The target is an acetyltransferase from Rathayibacter, possibly a single domain of it: MISEVHHDEDHSRYTLWLEGEAVGLADYTRRGTDVVFLHTEIAPEHRHEGLGQRLIEAALDDAHQRGAQVVPLCPFVAQFISEHPDYQEMVAR

The starting binder is a 113-residue nanobody: QVQLQESGGGLVQAGGSLRLSCAASGNIISTDTMGWYRQAPGKEREFVAAILSDGALLYADSVKGRFTISRDNAKNTVYLQMNSLKPEDTAVYYCASITSDYWGQGTQVTVSS

Co-folded model of the target and the binder:
């Protein structure tokens, strides 16, 4: 099973694709150089399969590579960071 | 150790208004990003509104134009003014300090049709 995460900069979101079908998204807004995550959504039939974690991991890795800090207003992103301490250093105030 | 306490929830008819308050026991309201979240039965907790440490205001699309977050640093309190309430706004509302990971116990808001 092949999944891909794409950064859709035009719509300020990361999208998760499974076998060519969009199955999830993480919406953000920018504040200066910070990425503010607002909402995470996974298609109901794919929930509880770890896809949300894969989506957020890829989004945070991309933000880190670009030198951005993050504001995790989305509860899913906040919980992911709390469970993965390596990401805590990129959290903005 | 900081404690957050929500108040102001209750039963209200659709179209009505409520104001929620979140009082903090520590001096974090003026220095941390503060947020309101909600959780309806059977659903995930979702973001509602935030006031960032620099004063910027952010809202979920579902509440823009109806809800207003504010803070009163002298009272060490964050507010959520909820207007034009709808039945889908029914939930337990939580106050949180996002950067310090403190959460209140929640206050029930019920909007009857």

The site spans the target's strand residues Thr29, Arg31, Val36, Leu38, Val71 and Pro72, nearby Leu73 and Pro75, and the chain's end at Arg93. The nanobody starts with Tyr37, Phe47, Ala50 and Leu58 gathered around target Leu73. Numbering is sequential along each chain, with no antibody scheme. Every structure and binding effect here is predicted by computation, and none is measured.

The first mutant pairs T33I in CDR1 with I98V in CDR3 and ranks higher, becoming the incumbent, the design on which further changes are made. Ile33 gives up threonine's hydrogen bond to the target's Arg93 backbone and only grazes Val71 and Leu73, while Val98 settles more closely against Leu73. Binder Asp54 loses its salt bridge to target Arg31. Better nonpolar packing may outweigh those losses, but neither change can be credited alone.

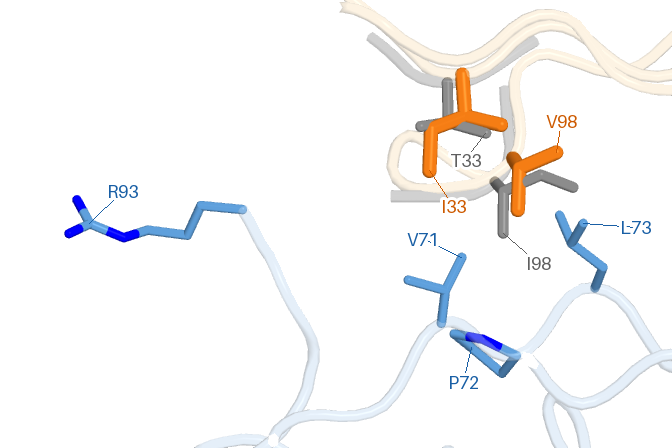
T33I and I98V beside Val71, Pro72, Leu73 and Arg93, with old side chains gray, new ones orange and target residues blue. Each close-up shows one of several predicted models, with close polar atoms joined by dashes; the description keeps to bonds found in a majority of the models.

L57A, in CDR2, ranks about level, so the incumbent stays. Leu57 only brushes target Arg31 and alanine makes no lasting contact, suggesting that this side chain contributes little.

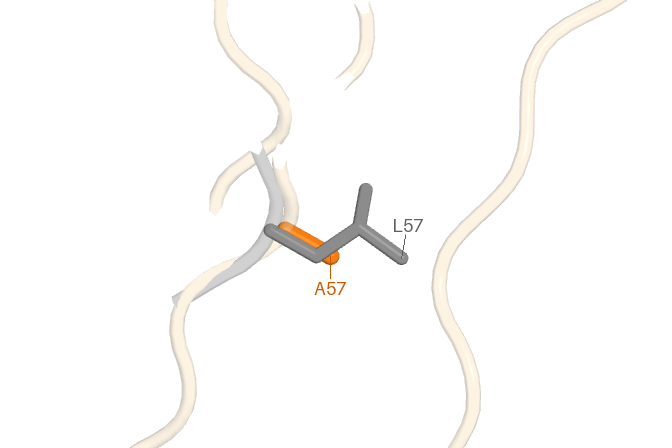
L57A, with no target residue close enough to draw.

With A50W, also in CDR2, the design ranks far lower. Ala50 sits against target Leu73, and with tryptophan there the complex cannot be placed reliably. The large ring probably has no room where a methyl group fits.

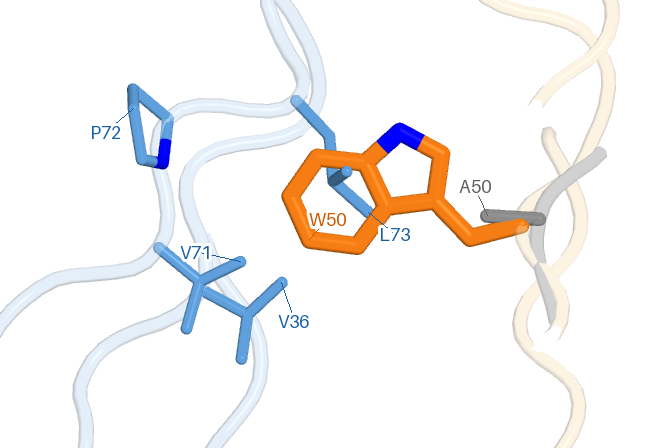
A50W laid onto the earlier pose, near target Val36, Val71, Pro72 and Leu73.

Combining A50G and A56G in CDR2 leaves the rank about unchanged, and neither is kept. Gly50 lets go of target Leu73, while position 56 still just skims Arg31. Small gains elsewhere, including the return of the binder's Asp54 salt bridge, may compensate.

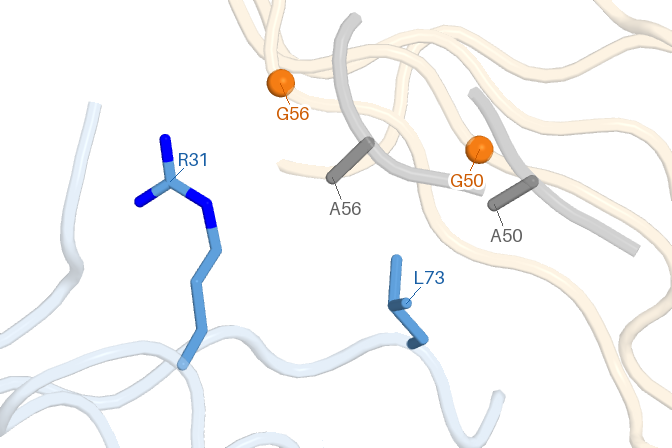
A50G and A56G with target Arg31 and Leu73.

The CDR2 double mutant L52P and L58G ranks far lower. Leu52 had lightly touched target Arg31 and Leu58 had rested on Leu73, but now no dependable binding arrangement emerges. Proline could distort the loop, and glycine removes a nonpolar side chain, so either might be responsible.

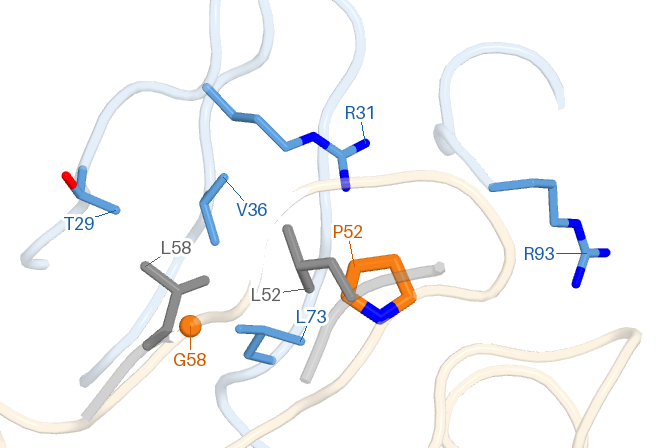
L52P and L58G near target Thr29, Arg31, Val36, Leu73 and Arg93.

L58W ranks roughly even with the incumbent and is set aside. Tryptophan keeps the contact with target Leu73 and extends to Thr29, Arg31 and Val36. The contacts don't explain why this wider reach brings no benefit.

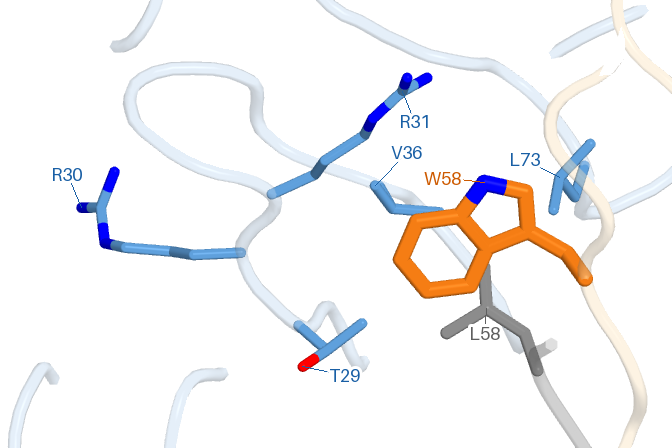
L58W against target Thr29, Arg31, Val36 and Leu73.

At the same position, L58R ranks far lower. Leucine's packing against target Leu73 gives way to an uncertain complex. A positive charge is plausibly unwelcome on a largely nonpolar patch bordered by the target's Arg31.

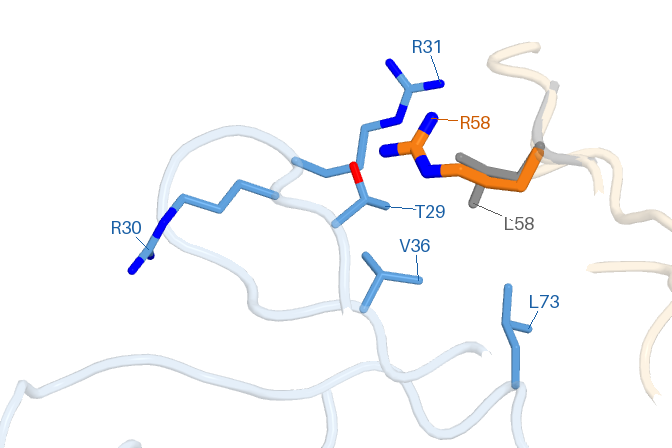
L58R laid onto the earlier pose, near target Arg31, Val36 and Leu73.

L58F ranks higher and becomes the incumbent. The phenyl ring covers target Thr29, Arg31 and Val36 as well as Leu73, and binder Asp54 regains its salt bridge. Tryptophan reached the same residues, so phenylalanine's advantage may lie in how its smaller ring fits.

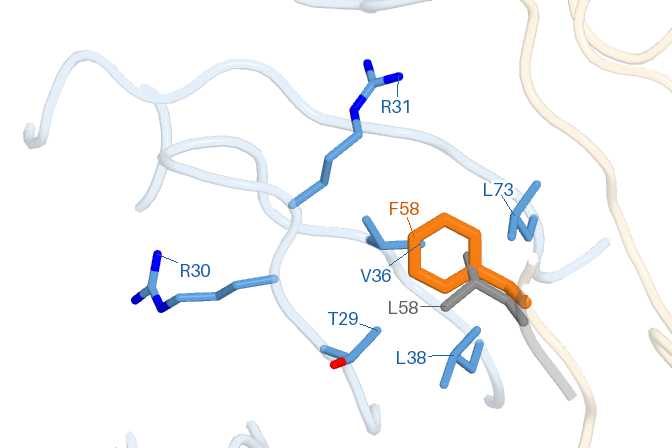
L58F among target Thr29, Arg31, Val36, Leu38 and Leu73.

The I33L mutant ranks lower. In the current incumbent, Ile33 leans on target Arg93, whereas leucine contacts Leu73 instead. The two side chains are isomers, which points to shape as the likely cause.

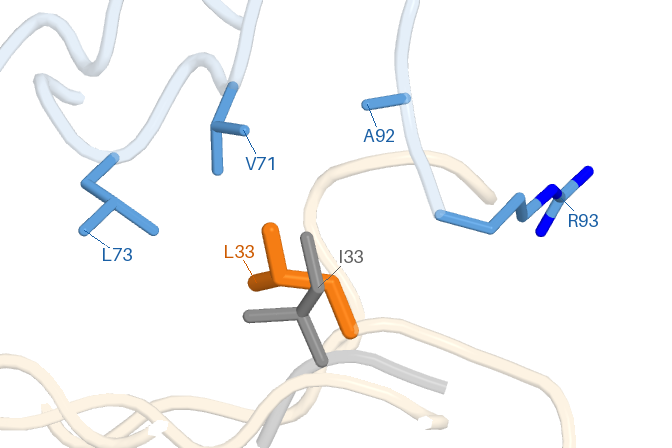
I33L with target Val71, Leu73, Ala92 and Arg93.

D54W, in CDR2, ranks far lower. Tryptophan lies against target Arg93 and hydrogen bonds to its backbone, but the salt bridge to Arg31 is gone, and binder Ile33, Leu52 and Phe58 each lose packing. The new contacts apparently cannot repay the loss of the charge pair and the disturbance around it.

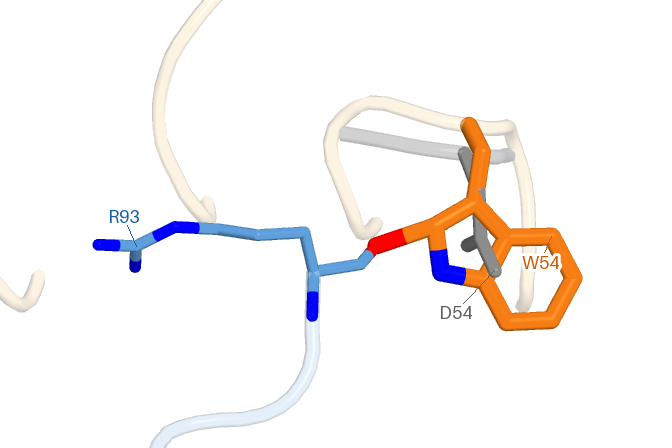
D54W beside target Arg93, with the old binder laid onto the new pose.

A50I also ranks far lower. Alanine's contact with target Leu73 is replaced by no trustworthy pose at all. As with tryptophan, crowding is the likely reason: a nonpolar side chain suits a nonpolar surface only if it fits.

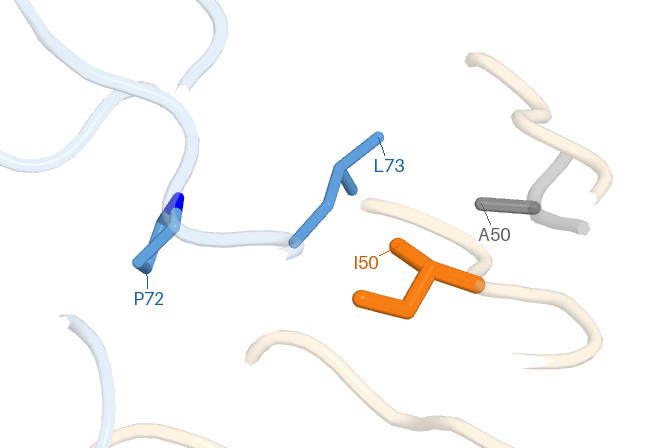
A50I next to target Pro72 and Leu73.

With S100Y in CDR3, the design ranks higher and takes over as incumbent. Ser100 had no stable partner, while tyrosine lies against target Arg93. Binder Ser53 also gains packing and a backbone-to-backbone hydrogen bond with that residue. Aromatic rings pair well with arginine's long, flat-tipped side chain, and this one may steady the end of the target chain.

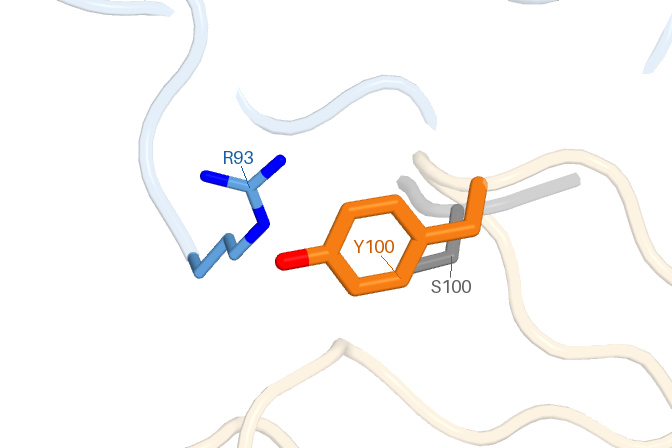
S100Y with target Arg93.

Together, S53D in CDR2 and Y100I rank far lower. Asp53 loses serine's hydrogen bonding and scarcely meets target Arg93, Ile100 makes no consistent contact, and binder Ile33 and Thr99 stop packing there too. The blame cannot be divided, but an acid placed near an arginine does not necessarily form a salt bridge.

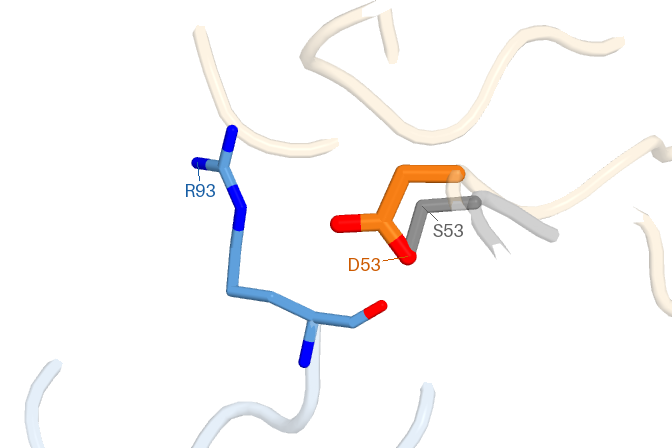
S53D with target Arg93.

F58W ranks far lower than the incumbent. Tryptophan retains the ring's contacts with target Thr29, Val36 and Leu73 and adds Arg31, yet binder Tyr37 loses its packing against Leu73, as does binder Leu52 against Arg31. The bigger ring, which earlier only matched leucine, may gain surface at its neighbors' expense.

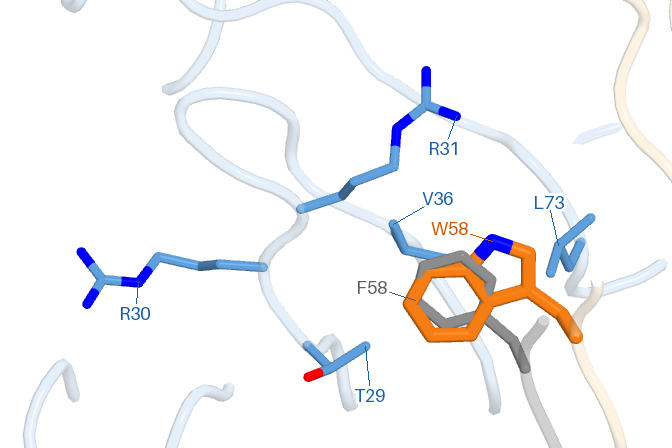
F58W against target Thr29, Arg31, Val36 and Leu73.

A mutant carrying I33T and L57T ranks lower. Position 57 stays out of contact either way, while Thr33 only skirts target Arg93, and binder Ser53 and Thr99 lose some of their hold on it. That suggests position 33 is the cause, although it is not isolated here.

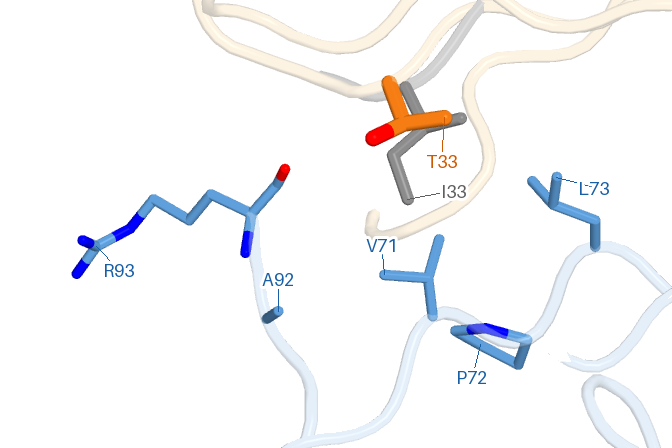
I33T near target Val71, Leu73, Ala92 and Arg93.

A50V with V98L ranks far lower. Both new side chains press on target Leu73, where Ala50 already sat, whereas Val98 had merely grazed target Pro72. Binder Ser53 and Phe58 lose packing with target Arg93 and Thr29, respectively. Extra bulk at either position may shift the nanobody.

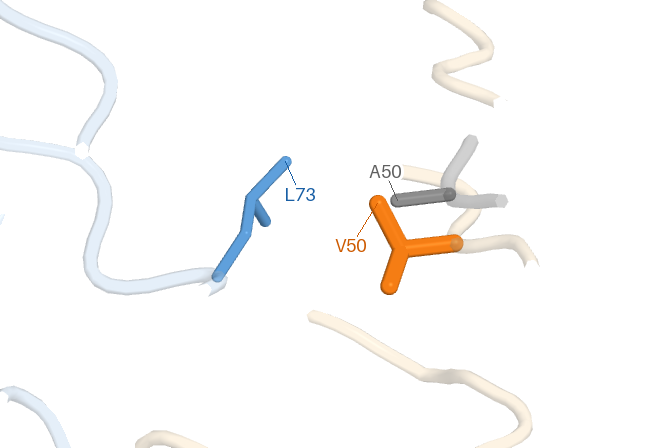
A50V beside target Leu73.

Pairing F58Y with Y100S gives a design that ranks lower. Tyr58 touches the same target residues as phenylalanine, but Ser100 leaves target Arg93, and binder Ser53 and Thr99 lose contacts there. Undoing the earlier tyrosine change could account for the drop, leaving the effect of the hydroxyl at 58 unresolved.

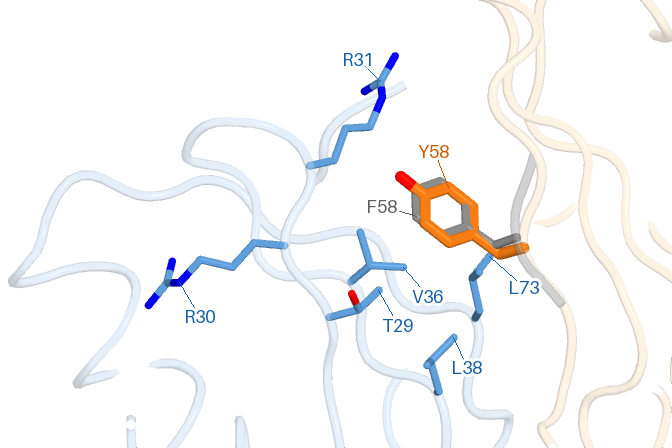
F58Y among target Thr29, Arg31, Val36, Leu38 and Leu73.

S53G combined with V98F ranks far lower. Phe98 packs against target Pro72 and Val91, more than valine managed, but Gly53 and binder Thr99 both release target Arg93. Glycine can still form backbone hydrogen bonds in principle, so a looser loop or a push from the new ring may explain the loss.

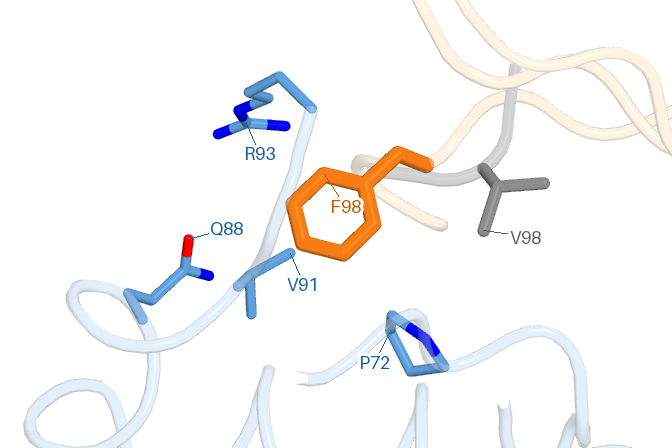
V98F with target Pro72, Gln88, Val91 and Arg93.

In CDR1, T31L plus I33L ranks far lower. Leu31 loses threonine's faint contact with target Arg93, and Leu33 trades packing there for glancing contacts with Val71, Leu73 and Ala92. This agrees with the earlier I33L result, though the share due to T31L is unknown.

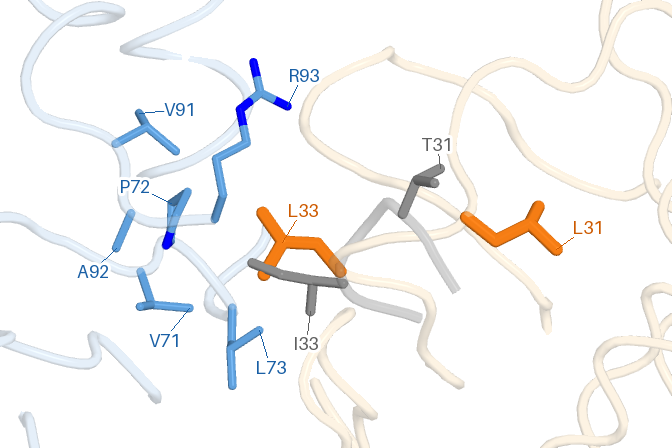
T31L and I33L near target Val71, Leu73, Ala92 and Arg93.

The best design carries T33I, L58F, I98V and S100Y, ranks far higher than the start, and has a confidently predicted interface. Its sequence is: QVQLQESGGGLVQAGGSLRLSCAASGNIISTDIMGWYRQAPGKEREFVAAILSDGALFYADSVKGRFTISRDNAKNTVYLQMNSLKPEDTAVYYCASVTYDYWGQGTQVTVSS

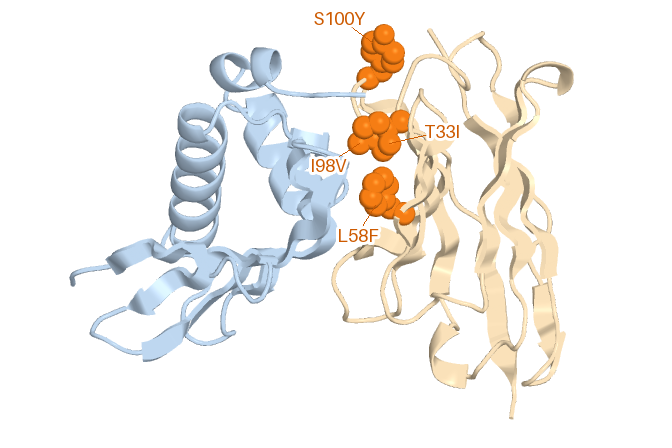
The final complex, with the target pale blue, the binder pale orange and the side chains changed by T33I, L58F, I98V and S100Y as orange spheres.

The predictions favor a binder that surrounds target Leu73 with closely fitted nonpolar groups. Framework Tyr37 and Phe47 provide aromatic surfaces, with Tyr37 also hydrogen bonding to the Leu73 backbone, though neither was varied. Binder position 50 does best kept small, and position 58 with phenylalanine, which extends the packing to target Thr29 and Val36.

They also favor engaging both of the target's flanking arginines. Arg31 pairs with an acid, the binder's Asp54. Arg93 is held by a cluster of binder residues: a salt bridge from Asp32, hydrogen bonds from Ser53 and Thr99, and packing from branched Ile33 and aromatic Tyr100. Valine is retained at 98, though its own contribution is never isolated.

The changes to avoid, on these predictions, are bulk at 50, arginine or an oversized ring at 58, trading the acid at 54 for tryptophan, and anything that loosens the cluster around target Arg93, even if it adds a contact somewhere else.